# An antibody Fv on the acidic helix of an archaeal modifier protein

## The site and its chemistry

The target is ubiquitin-like small modifier protein 1 from the archaeon Halorussus, a relative of the ubiquitin family. The patch considered here poses a mixed chemical problem. One side is a helix studded with glutamate and aspartate, which invites positive charge. Between those acids lie small alanines, and close by are a leucine and a glycine, which offer a shallow greasy surface. The other side is a strand and a proline-containing loop, where arginines sit among the acids. A binder must therefore satisfy the negative charge, cover the nonpolar ground, and avoid placing the wrong charge beside either.

Everything said here about binding is a computer's prediction, and the structures are computed too; nothing was measured.

Target sequence: MSARNNSDDPISVELKFYATFREEVGQKSLTRELPAQSTLAEAIADVAEEYPSLEGRLLGDDGEIRDSVRALKNGRESAEADTVLEDGDDVSFVNPIHGGSDSSVPVSERPRFTAECRPTRPRR

Starting VH and VL sequences: VH: EVQLQESGPGLVQPSQSLSITCTVSGFPITLKRMHWVRQSPGKGLEWLGVIKGFGRKFYNAAFISRLSISKDNSKSQVFFKMNSLQTNDTAIYFCVRLVKGEPSSTYWGQGTLVTVSA VL: DVLMTQTPLSLPVSLGDQASISCRSSQTLVRSDGQIYLEWYLQKPGQSPKLLIYKVSNRFSGVPDRFSGSGSGTDFTLKISRVEAADLGVYYCFQDDVTTGTFGGGTKLEIK

In silico complex, binder last:
């Protein structure tokens, strides 16, 4: 097992900020170049190194997306810390809807949720 | 009061392995990139590699076959291992915090001299 | 990996002179956001390197305004408008791409 350099081309993603996140960054969105196979958590950590006002705002100490934050990939897919990003993806950071954390999407447009299992994190 | 402090063996014989520990205080290394750089009389500064916040690693192509970087977030330590040392690997080895585009948190350790001699 | 070629290797000057140091990359350093992550460091004898310039032209905190950086694409320049004794040492350019970093070979700024 060795940590060899990845020869795949970098990806370019757009991170979109809403509400107080936009004020903390000073812009509506940022374009970021990342190594191929980067996760959403890695993208957040990358931007927080350049924008320290975001530190702790999107990821918790456990490396997961905070309960007060919802990440939407390409305008419709819920994204998690371990979601792998692809070139041209965008991710929007918004507040979740109270009492309905899974969806603000109309039922007729909702993707099948059984395919996106991630480790359960009870919140109390 | 950020400190990066390298601890290494000082003297290593050719063909043996080098292990250096960087102990970090003043900020948590969780979610942070940590770099290794060396300085030798013949080549000046050489960037060796990085371990990113979630453990992903990238190495200088010239060293990738013999270099391994790891970390322990709970101990606030970054580890450097390089195999098959030769005399031209004699250098000062630095643990470095480099921040893309926001240099106010850029920090260098004081370095540790490693001499490779028969 | 990106190669960084730095010239000259040695730059003898008199105090008060202007100095100019060049750095050239083997490929464009312009990122998809339009930014260039190119830095300049000064290392004095017996010390760790110290950051002077980041993102091509931004002076790090505490760096005198006689230091200026410029460039685009693959060609970058550090200028020192009036060299002082405190400026003597070895200058390095550094690029930080998406995965790896590269230092230039260094330029020793020294008294004639």
């Amino acid at each position: 097992m060795s940590a060899r350099n990845n020869s795949d081309d970098p990806i370019s993603v757009e991170l979109k900020f809403y509400a107080t996140f936009r004020e903390e960054v000073g812009q509506k969105s940022l374009t970021r170049e990342l190594p191929a196979q980067s996760t959403l958590a890695e993208a957040i950590a990358d931007v927080a190194e350049e924008y320290p006002s975001l530190e702790g705002r999107l990821l918790g100490d456990d490396g997961e997306i905070r309960d007060s934050v919802r990440a939407l990939k390409n305008g419709r897919e819920s994204a998690e810390a371990d979601t792998v990003l692809e070139d041209g993806d965008d991710v929007s950071f918004v507040n979740p809807i109270h009492g309905g954390s899974d969806s603000s999407v109309p039922v007729s447009e909702r993707p099948r949720f059984t395919a996106e299992c991630r480790p359960t994190r009870p919140r109390r | 009061e950020v400190q990066l402090q390298e601890s290494g063996p000082g003297l290593v014989q050719p063909s043996q392995s080098l292990s250096i520990t960087c102990t970090v205080s003043g900020f948590p290394i969780t979610l942070k990139r940590m770099h290794w750089v060396r300085q030798s009389p013949g080549k000046g500064l050489e960037w060796l590699g990085v371990i990113k916040g979630f453990g992903r690693k990238f190495y200088n192509a010239a060293f990738i076959s013999r270099l391994s970087i790891s970390k322990d977030n709970s101990k606030s330590q970054v580890f450097f291992k390089m195999n098959s040392l030769q005399t031209n690997d004699t250098a000062i080895y630095f643990c470095v915090r480099l921040v893309k585009g926001e240099p106010s948190s850029t920090y260098w350790g004081q370095g540790t001299l490693v001499t490779v001699s028969a | 990996d990106v190669l960084m070629t730095q010239t000259p290797l040695s730059l003898p000057v008199s105090l008060g002179d202007q100095a100019s140091i060049s750095c050239r990359s083997s490929q464009t350093l312009v990122r998809s956001d339009g930014q260039i992550y190119l830095e300049w460091y000064l290392q004095k004898p017996g010390q760790s390197p110290k950051l002077l310039i980041y993102k091509v032209s931004n002076r790090f905190s505490g760096v005198p305004d006689r230091f200026s950086g410029s460039g685009s694409g693959t060609d970058f320049t550090l200028k020192i408008s009036r060299v002082e004794a405190a400026d003597l040492g070895v200058y390095y350019c550094f690029q930080d791409d998406v995965t790896t970093g590269t230092f230039g070979g260094g330029t020793k700024l020294e008294i004639k």

Residues are numbered sequentially along each chain as shown, not by an antibody scheme.

In the starting model, VH covered the helix. Lys32 and Arg97 formed salt bridges with target Glu55 and Glu49, while Phe54 lay over Ala41, Glu42, Leu59 and Gly63. VL covered the strands: Val98 rested against Pro10, Glu33, Leu34 and Pro35, Ser32 hydrogen-bonded to Ser12, and Tyr37 and Lys55 both engaged Glu50.

## VH loops over the helix

The first variant carried VH Arg33→Tyr. Arg33, in CDR-H1, had packed against target Glu49, formed a salt bridge with it, and hydrogen-bonded to it through its own backbone. Predicted binding was stronger, and Tyr33 was carried forward in the current lead. The tyrosine kept the backbone hydrogen bond and the packing but gave up the salt bridge. Elsewhere, VH Phe54 reached Ala45, Arg56 gained a salt bridge with Glu42, and Lys100 came to rest against Glu50. Since VH Arg97 already paired with Glu49, the charge at position 33 was perhaps partly redundant, leaving room for an aromatic ring to do better.

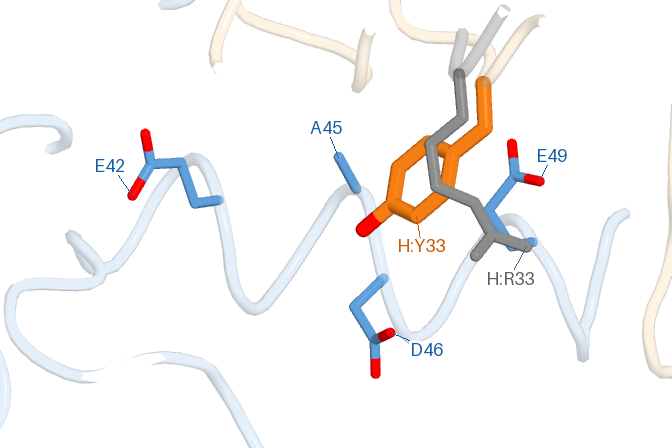
VH Arg33→Tyr beside target Glu42, Ala45, Asp46 and Glu49, with the old side chain in gray, the new one in orange and the target's residues in blue. Throughout, dashed lines are the polar contacts of just the one model drawn; the text follows the consensus of the predictions, so the two can differ.

Next came VH Phe54→Tyr in CDR-H2. Phe54 covered target Ala41, Glu42, Ala45, Leu59 and Gly63. This small substitution scored far below the current lead, which stayed as it was. Tyr54 kept all five contacts and even added a hydrogen bond to the backbone of Gly63. The likely cost was polarity: the added hydroxyl group sat in a largely nonpolar setting, and the extra bond did not make up for it.

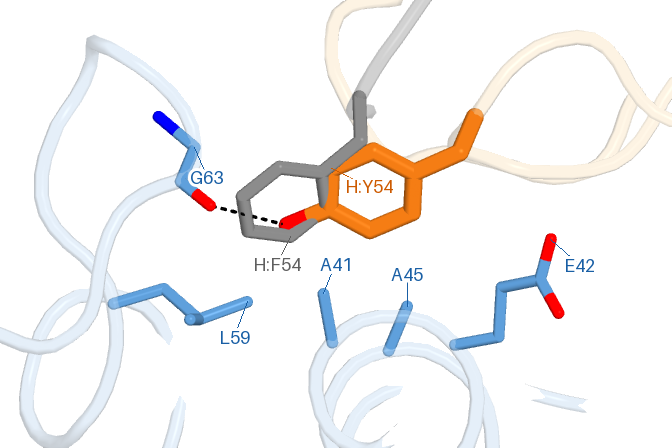
VH Phe54→Tyr with target Ala41, Glu42, Ala45, Leu59 and Gly63.

Another variant changed both positions, with VH Tyr33→Glu and Phe54→Met. Tyr33 had been held at Glu49, and Phe54 had filled the patch around the alanines and Leu59. Computed binding went down sharply, and the antibody settled in a different pose. Glu33 made only slight contact with Glu49, while Met54 moved to Glu42 and Asp46 and bonded through its backbone to Glu49. A negative side chain facing an acidic helix is a plausible cause, but the two substitutions cannot be separated here.

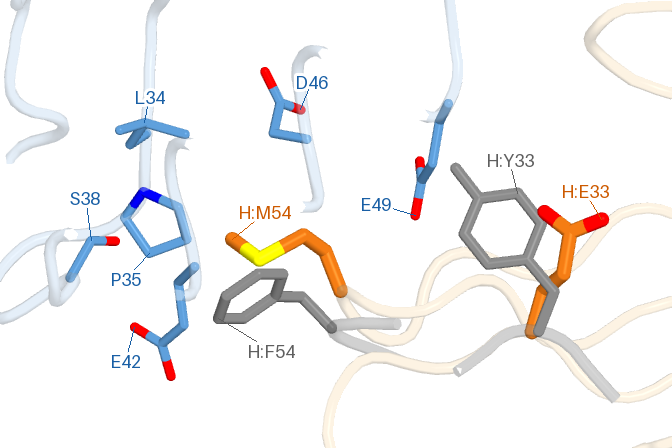
VH Tyr33→Glu and Phe54→Met, with the old binder laid onto the new pose, near target Leu34, Pro35, Ser38, Glu42, Asp46 and Glu49.

VH Tyr33→Lys then tested the opposite charge by itself, again replacing the ring that packed on Glu49. Predicted binding was much weaker than the lead's. The pose changed here too, and Lys33 found no lasting contact with the target. Positive charge near these acids was evidently not enough; a flexible lysine probably cannot replace the broad contact of an aromatic ring.

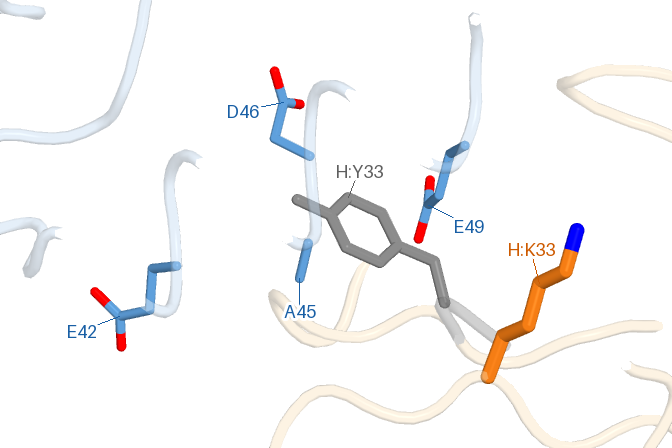
VH Tyr33→Lys near target Glu42, Ala45, Asp46 and Glu49.

Attention then shifted to VH Arg56→Asp, also in CDR-H2. In the lead, Arg56 hydrogen-bonded to the backbone of target Ala36 and formed a salt bridge with Glu42. The variant scored far below the lead, and the model gave no trustworthy placement of the antibody, so no new contacts can be read. Reversing the charge probably set Asp56 against Glu42 where there had been attraction.

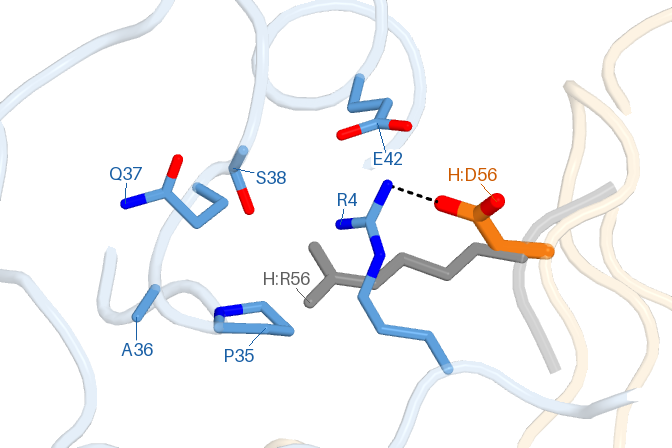
VH Arg56→Asp near target Arg4, Pro35, Ala36, Gln37, Ser38 and Glu42.

Positions 33 and 54 changed together once more, as VH Tyr33→Asn and Phe54→Lys, replacing the same two aromatic residues over Glu49 and the alanine patch. The result fell well short of the lead. Asn33 kept the backbone hydrogen bond to Glu49 but lost the packing, and Lys54 held only Ala41 and Glu42. VH Leu31 picked up Leu59, while Lys100 let go of Glu50. Losing two rings' worth of contact fits the drop, though neither substitution can be blamed alone.

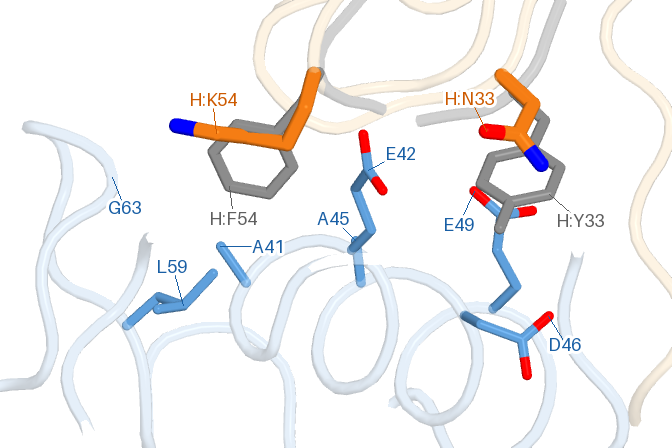
VH Tyr33→Asn and Phe54→Lys with target Ala41, Glu42, Ala45, Asp46, Glu49, Leu59 and Gly63.

## VL beside Glu33 and Glu50, and VH Arg56

On the light chain, a variant joined VL Arg31→Lys and Tyr37→Met, both in CDR-L1. Arg31 only grazed target Glu33 in the lead, whereas Tyr37 packed against Glu50 and hydrogen-bonded to it. Computed binding went down. Lys31 rested more firmly on Glu33, but Met37 made no steady contact, and VH Lys100 also lost Glu50. Methionine's side chain cannot form the hydrogen bond that tyrosine offered an acid, a likely part of the loss.

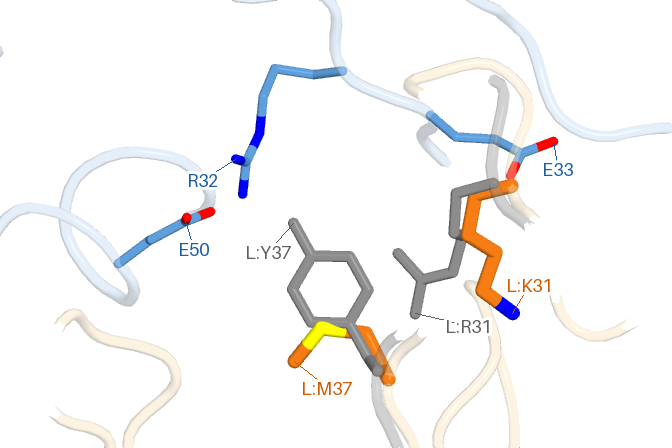
VL Arg31→Lys and Tyr37→Met near target Arg32, Glu33 and Glu50.

VH Arg56→Lys kept the positive charge that bridged to Glu42 while changing the group that carried it. This milder substitution still scored below the lead. Lys56 preserved the salt bridge and packed on Glu42, but its hydrogen bond moved from the backbone of Ala36 to that of Gln37. Charge alone therefore did not account for arginine's value; its larger, flatter head group may suit this spot better.

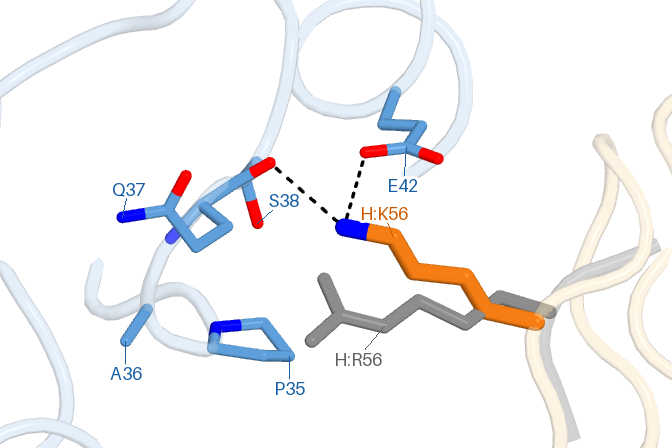
VH Arg56→Lys with target Pro35, Ala36, Gln37, Ser38 and Glu42.

A further variant paired VH Tyr33→Phe with VL Val98→Pro. Tyr33 lay on Glu49; Val98, in CDR-L3, sat against Pro10, Glu33, Leu34 and Pro35. Predicted binding was essentially level with the lead, which was retained. Phe33 kept the backbone hydrogen bond and touched Ala45, Asp46 and Glu49, while Pro98 held all four of valine's contacts. VH Arg56 left Glu42 for Asn6 and the like-charged Arg4, and VL Tyr37 no longer packed on Glu50. Both new side chains are nonpolar and preserved the local packing, which may be why so little changed.

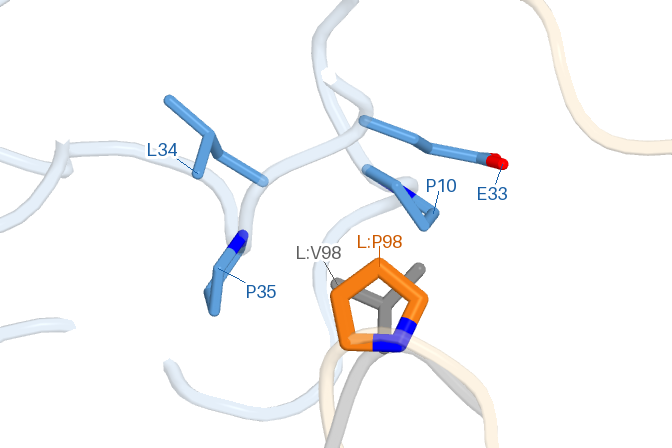
VL Val98→Pro with target Pro10, Glu33, Leu34 and Pro35.

VH Arg56→Thr was combined with VL Tyr37→Gln, removing the arginine that served Ala36 and Glu42 and the tyrosine that served Glu50. The pair scored far below the lead, and no reliable pose emerged from which to read contacts. Threonine is short and uncharged, so it could not have replaced arginine's salt bridge, but the share owed to each substitution is unknown.

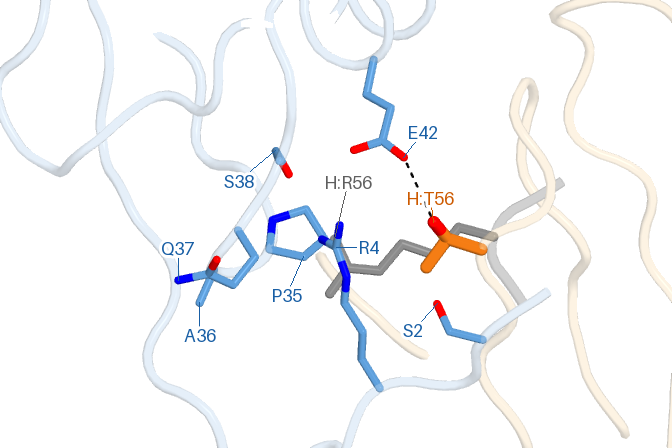
VH Arg56→Thr near target Ser2, Arg4, Pro35, Ala36, Gln37, Ser38 and Glu42.

## CDR-H3 beside the helix

VH Tyr33→His arrived with Gly101→Gln in CDR-H3. Tyr33 had its usual hold on Glu49, while Gly101 only brushed Glu49 and Glu50. Predicted binding was weaker than the lead's. His33 kept both the packing and the backbone hydrogen bond, and Gln101 gained contact with Glu50. However, VH Lys100 lost its salt bridge with Asp46, and VL Tyr37 stopped packing on Glu50. The lost charge pairing may explain the decline, though which substitution disturbed it is unclear.

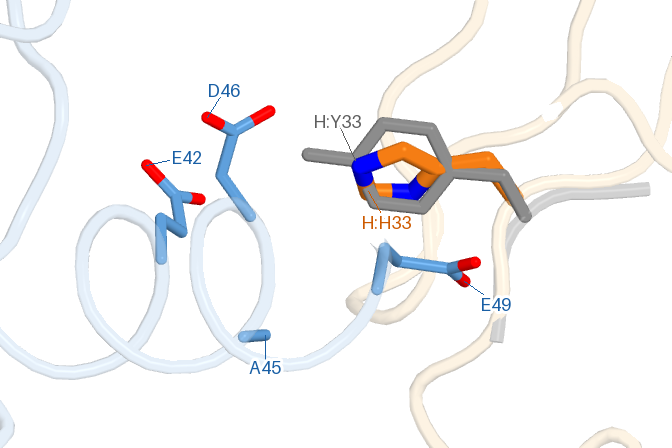
VH Tyr33→His near target Glu42, Ala45, Asp46 and Glu49.

## VL along the strands

VL Ser32→Gln lengthened a polar side chain in CDR-L1. Ser32 hydrogen-bonded to target Ser12 and, through its backbone, to Glu33. The variant neither gained nor lost appreciably, and the lead kept its serine. Gln32 retained both bonds and added packing on Glu33. Glutamine is polar like serine, so the local chemistry was probably little altered.

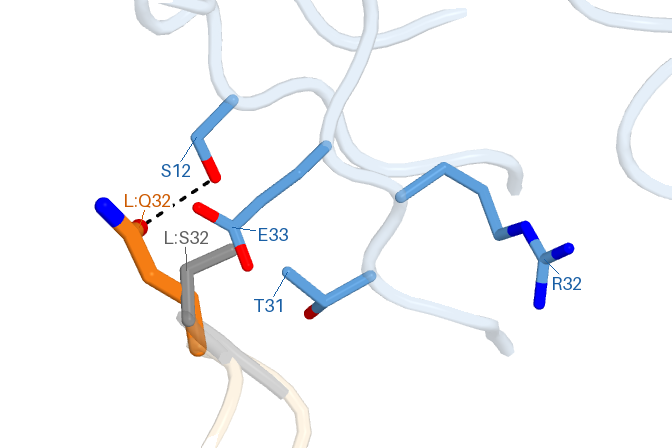
VL Ser32→Gln with target Ser12, Thr31, Arg32 and Glu33.

Next, VH Lys32→Arg was joined to VL Val98→Glu. Lys32 formed a salt bridge with Glu55, and Val98 packed along Pro10, Glu33, Leu34 and Pro35. Computed binding dropped steeply, with no dependable pose to inspect. The arginine kept the positive charge, whereas the glutamate put a negative one in a mostly nonpolar pocket beside Glu33. The latter is the likelier culprit, but no variant tested it alone.

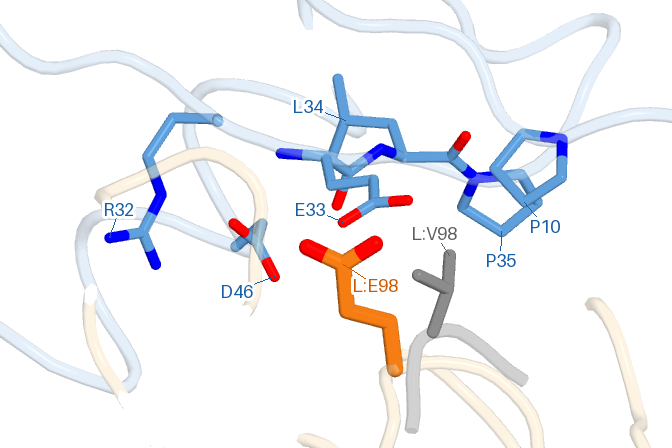
VL Val98→Glu, with the variant laid onto the earlier design's pose, near target Pro10, Arg32, Glu33, Leu34, Pro35 and Asp46.

Two nearby VL positions then changed as Gln35→Glu and Tyr37→Lys. Gln35 had no steady contact, while Tyr37 packed on and hydrogen-bonded to Glu50. The variant scored below the lead. Lys37 did form a salt bridge with Glu50, but it also lay near the like-charged Arg32, and Glu35 came close to Glu50. VH Lys100 lost its links to Asp46 and Glu50 as well. These like-charge encounters probably offset the new salt bridge.

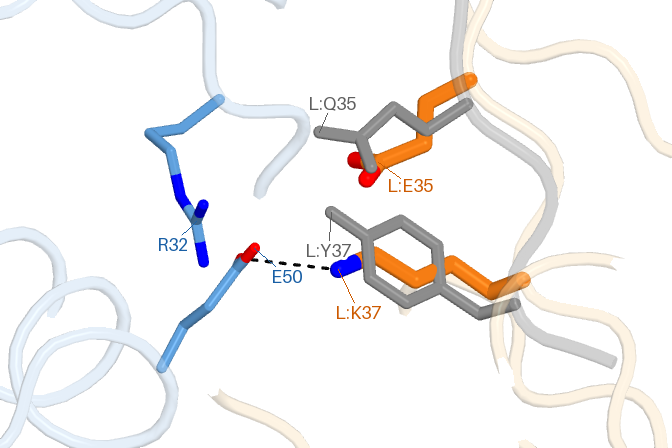
VL Gln35→Glu and Tyr37→Lys near target Arg32 and Glu50.

## The margins of the interface

VH Lys57→Thr in CDR-H2 was paired with Pro103→Ser in CDR-H3. Lys57 had no steady contact with the target, and Pro103 packed on target Pro52. Predicted binding was stronger, so both substitutions joined Tyr33 in the current lead. Yet Thr57 still touched nothing steadily, Ser103 only skimmed Glu50 and Pro52, and Arg56 lost its salt bridge with Glu42. The contacts do not explain the gain, nor do they show which substitution produced it.

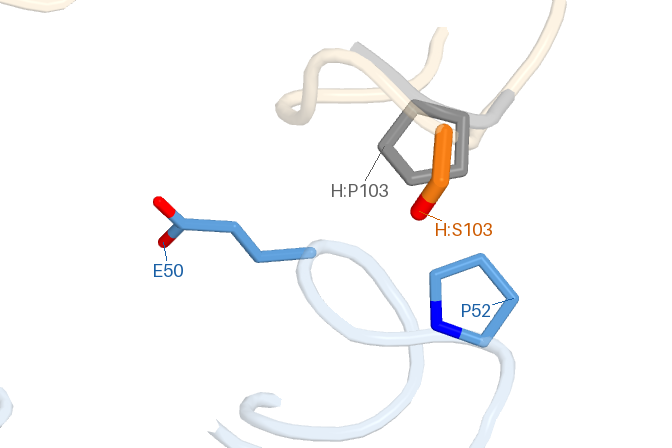
VH Pro103→Ser near target Glu50 and Pro52.

Against this lead, VL Arg31→Gly was combined with Val98→Pro. Arg31 packed on Glu33, and Val98 held its familiar four contacts. Computed binding went down, and the lead stood. Gly31 lost its contact altogether, while Pro98 again kept all of valine's. Glycine has no side chain with which to meet Glu33, so the loss at position 31 is a reasonable suspect, though not an isolated one.

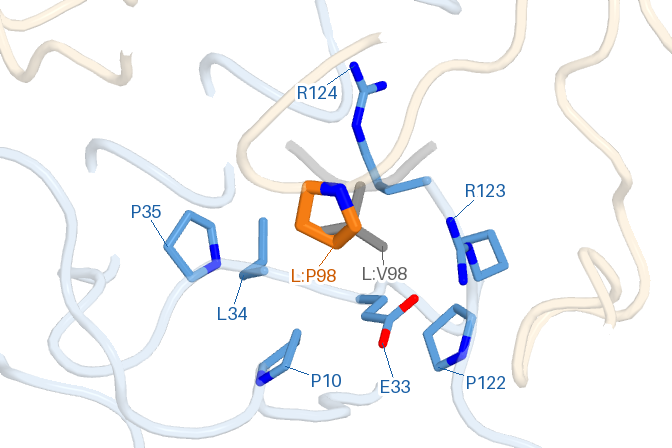
VL Val98→Pro near target Pro10, Glu33, Leu34, Pro35, Pro122, Arg123 and Arg124.

## The final interface and what this target wants

The best design overall carried three VH substitutions, Arg33→Tyr, Lys57→Thr and Pro103→Ser, with VL unchanged. It was predicted to bind better than the starting antibody.

Final VH and VL sequences: VH: EVQLQESGPGLVQPSQSLSITCTVSGFPITLKYMHWVRQSPGKGLEWLGVIKGFGRTFYNAAFISRLSISKDNSKSQVFFKMNSLQTNDTAIYFCVRLVKGESSSTYWGQGTLVTVSA VL: DVLMTQTPLSLPVSLGDQASISCRSSQTLVRSDGQIYLEWYLQKPGQSPKLLIYKVSNRFSGVPDRFSGSGSGTDFTLKISRVEAADLGVYYCFQDDVTTGTFGGGTKLEIK

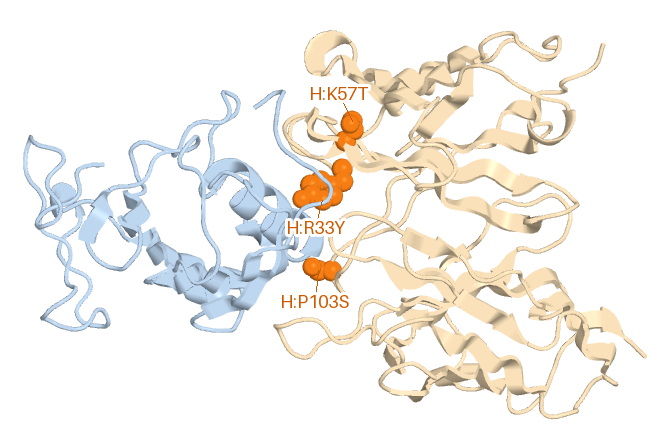
The whole final complex, with the target in pale blue, the binder in pale orange and the side chains that differ from the start as orange spheres.

On the helix side, the predictions favor an aromatic residue at VH position 33, beside Glu49. Tyrosine improved on arginine, lysine alone did badly, and phenylalanine held level in a paired variant. Histidine, glutamate and asparagine all appeared in weaker designs, but always with a second substitution. At VH position 54, the surface formed by Ala41, Ala45, Leu59 and Gly63 favors phenylalanine; even tyrosine was predicted to be much worse.

VH position 56 favors arginine. Lysine was weaker and aspartate far weaker, each on its own. The salt bridge with Glu42 seems dispensable, since the final design lacks it while Arg56 still hydrogen-bonds to the backbone of Ala36. VH Lys32, Arg97 and Lys100 supply positive charge to Glu55, Glu49 and Asp46 in the final model, but none was tested alone.

On the light chain, tyrosine at position 37 is the cautious choice for Glu50, since methionine, glutamine and lysine all appeared in weaker pairs. Position 98 wants a compact nonpolar side chain against Pro10, Leu34 and Pro35. Proline kept valine's contacts there, with mixed results in two pairs, while glutamate appeared in a much weaker one. Position 32 accepts serine or glutamine, and retaining arginine at position 31 is prudent, though its own contribution remains unresolved.

What the predictions advise against is adding negative charge near the helix acids or Glu33, putting polar groups into the greasy patch under Phe54, and assuming that any positive charge will do. The gain from Thr57 and Ser103 also shows that changes with little visible contact can matter, for reasons these models leave open.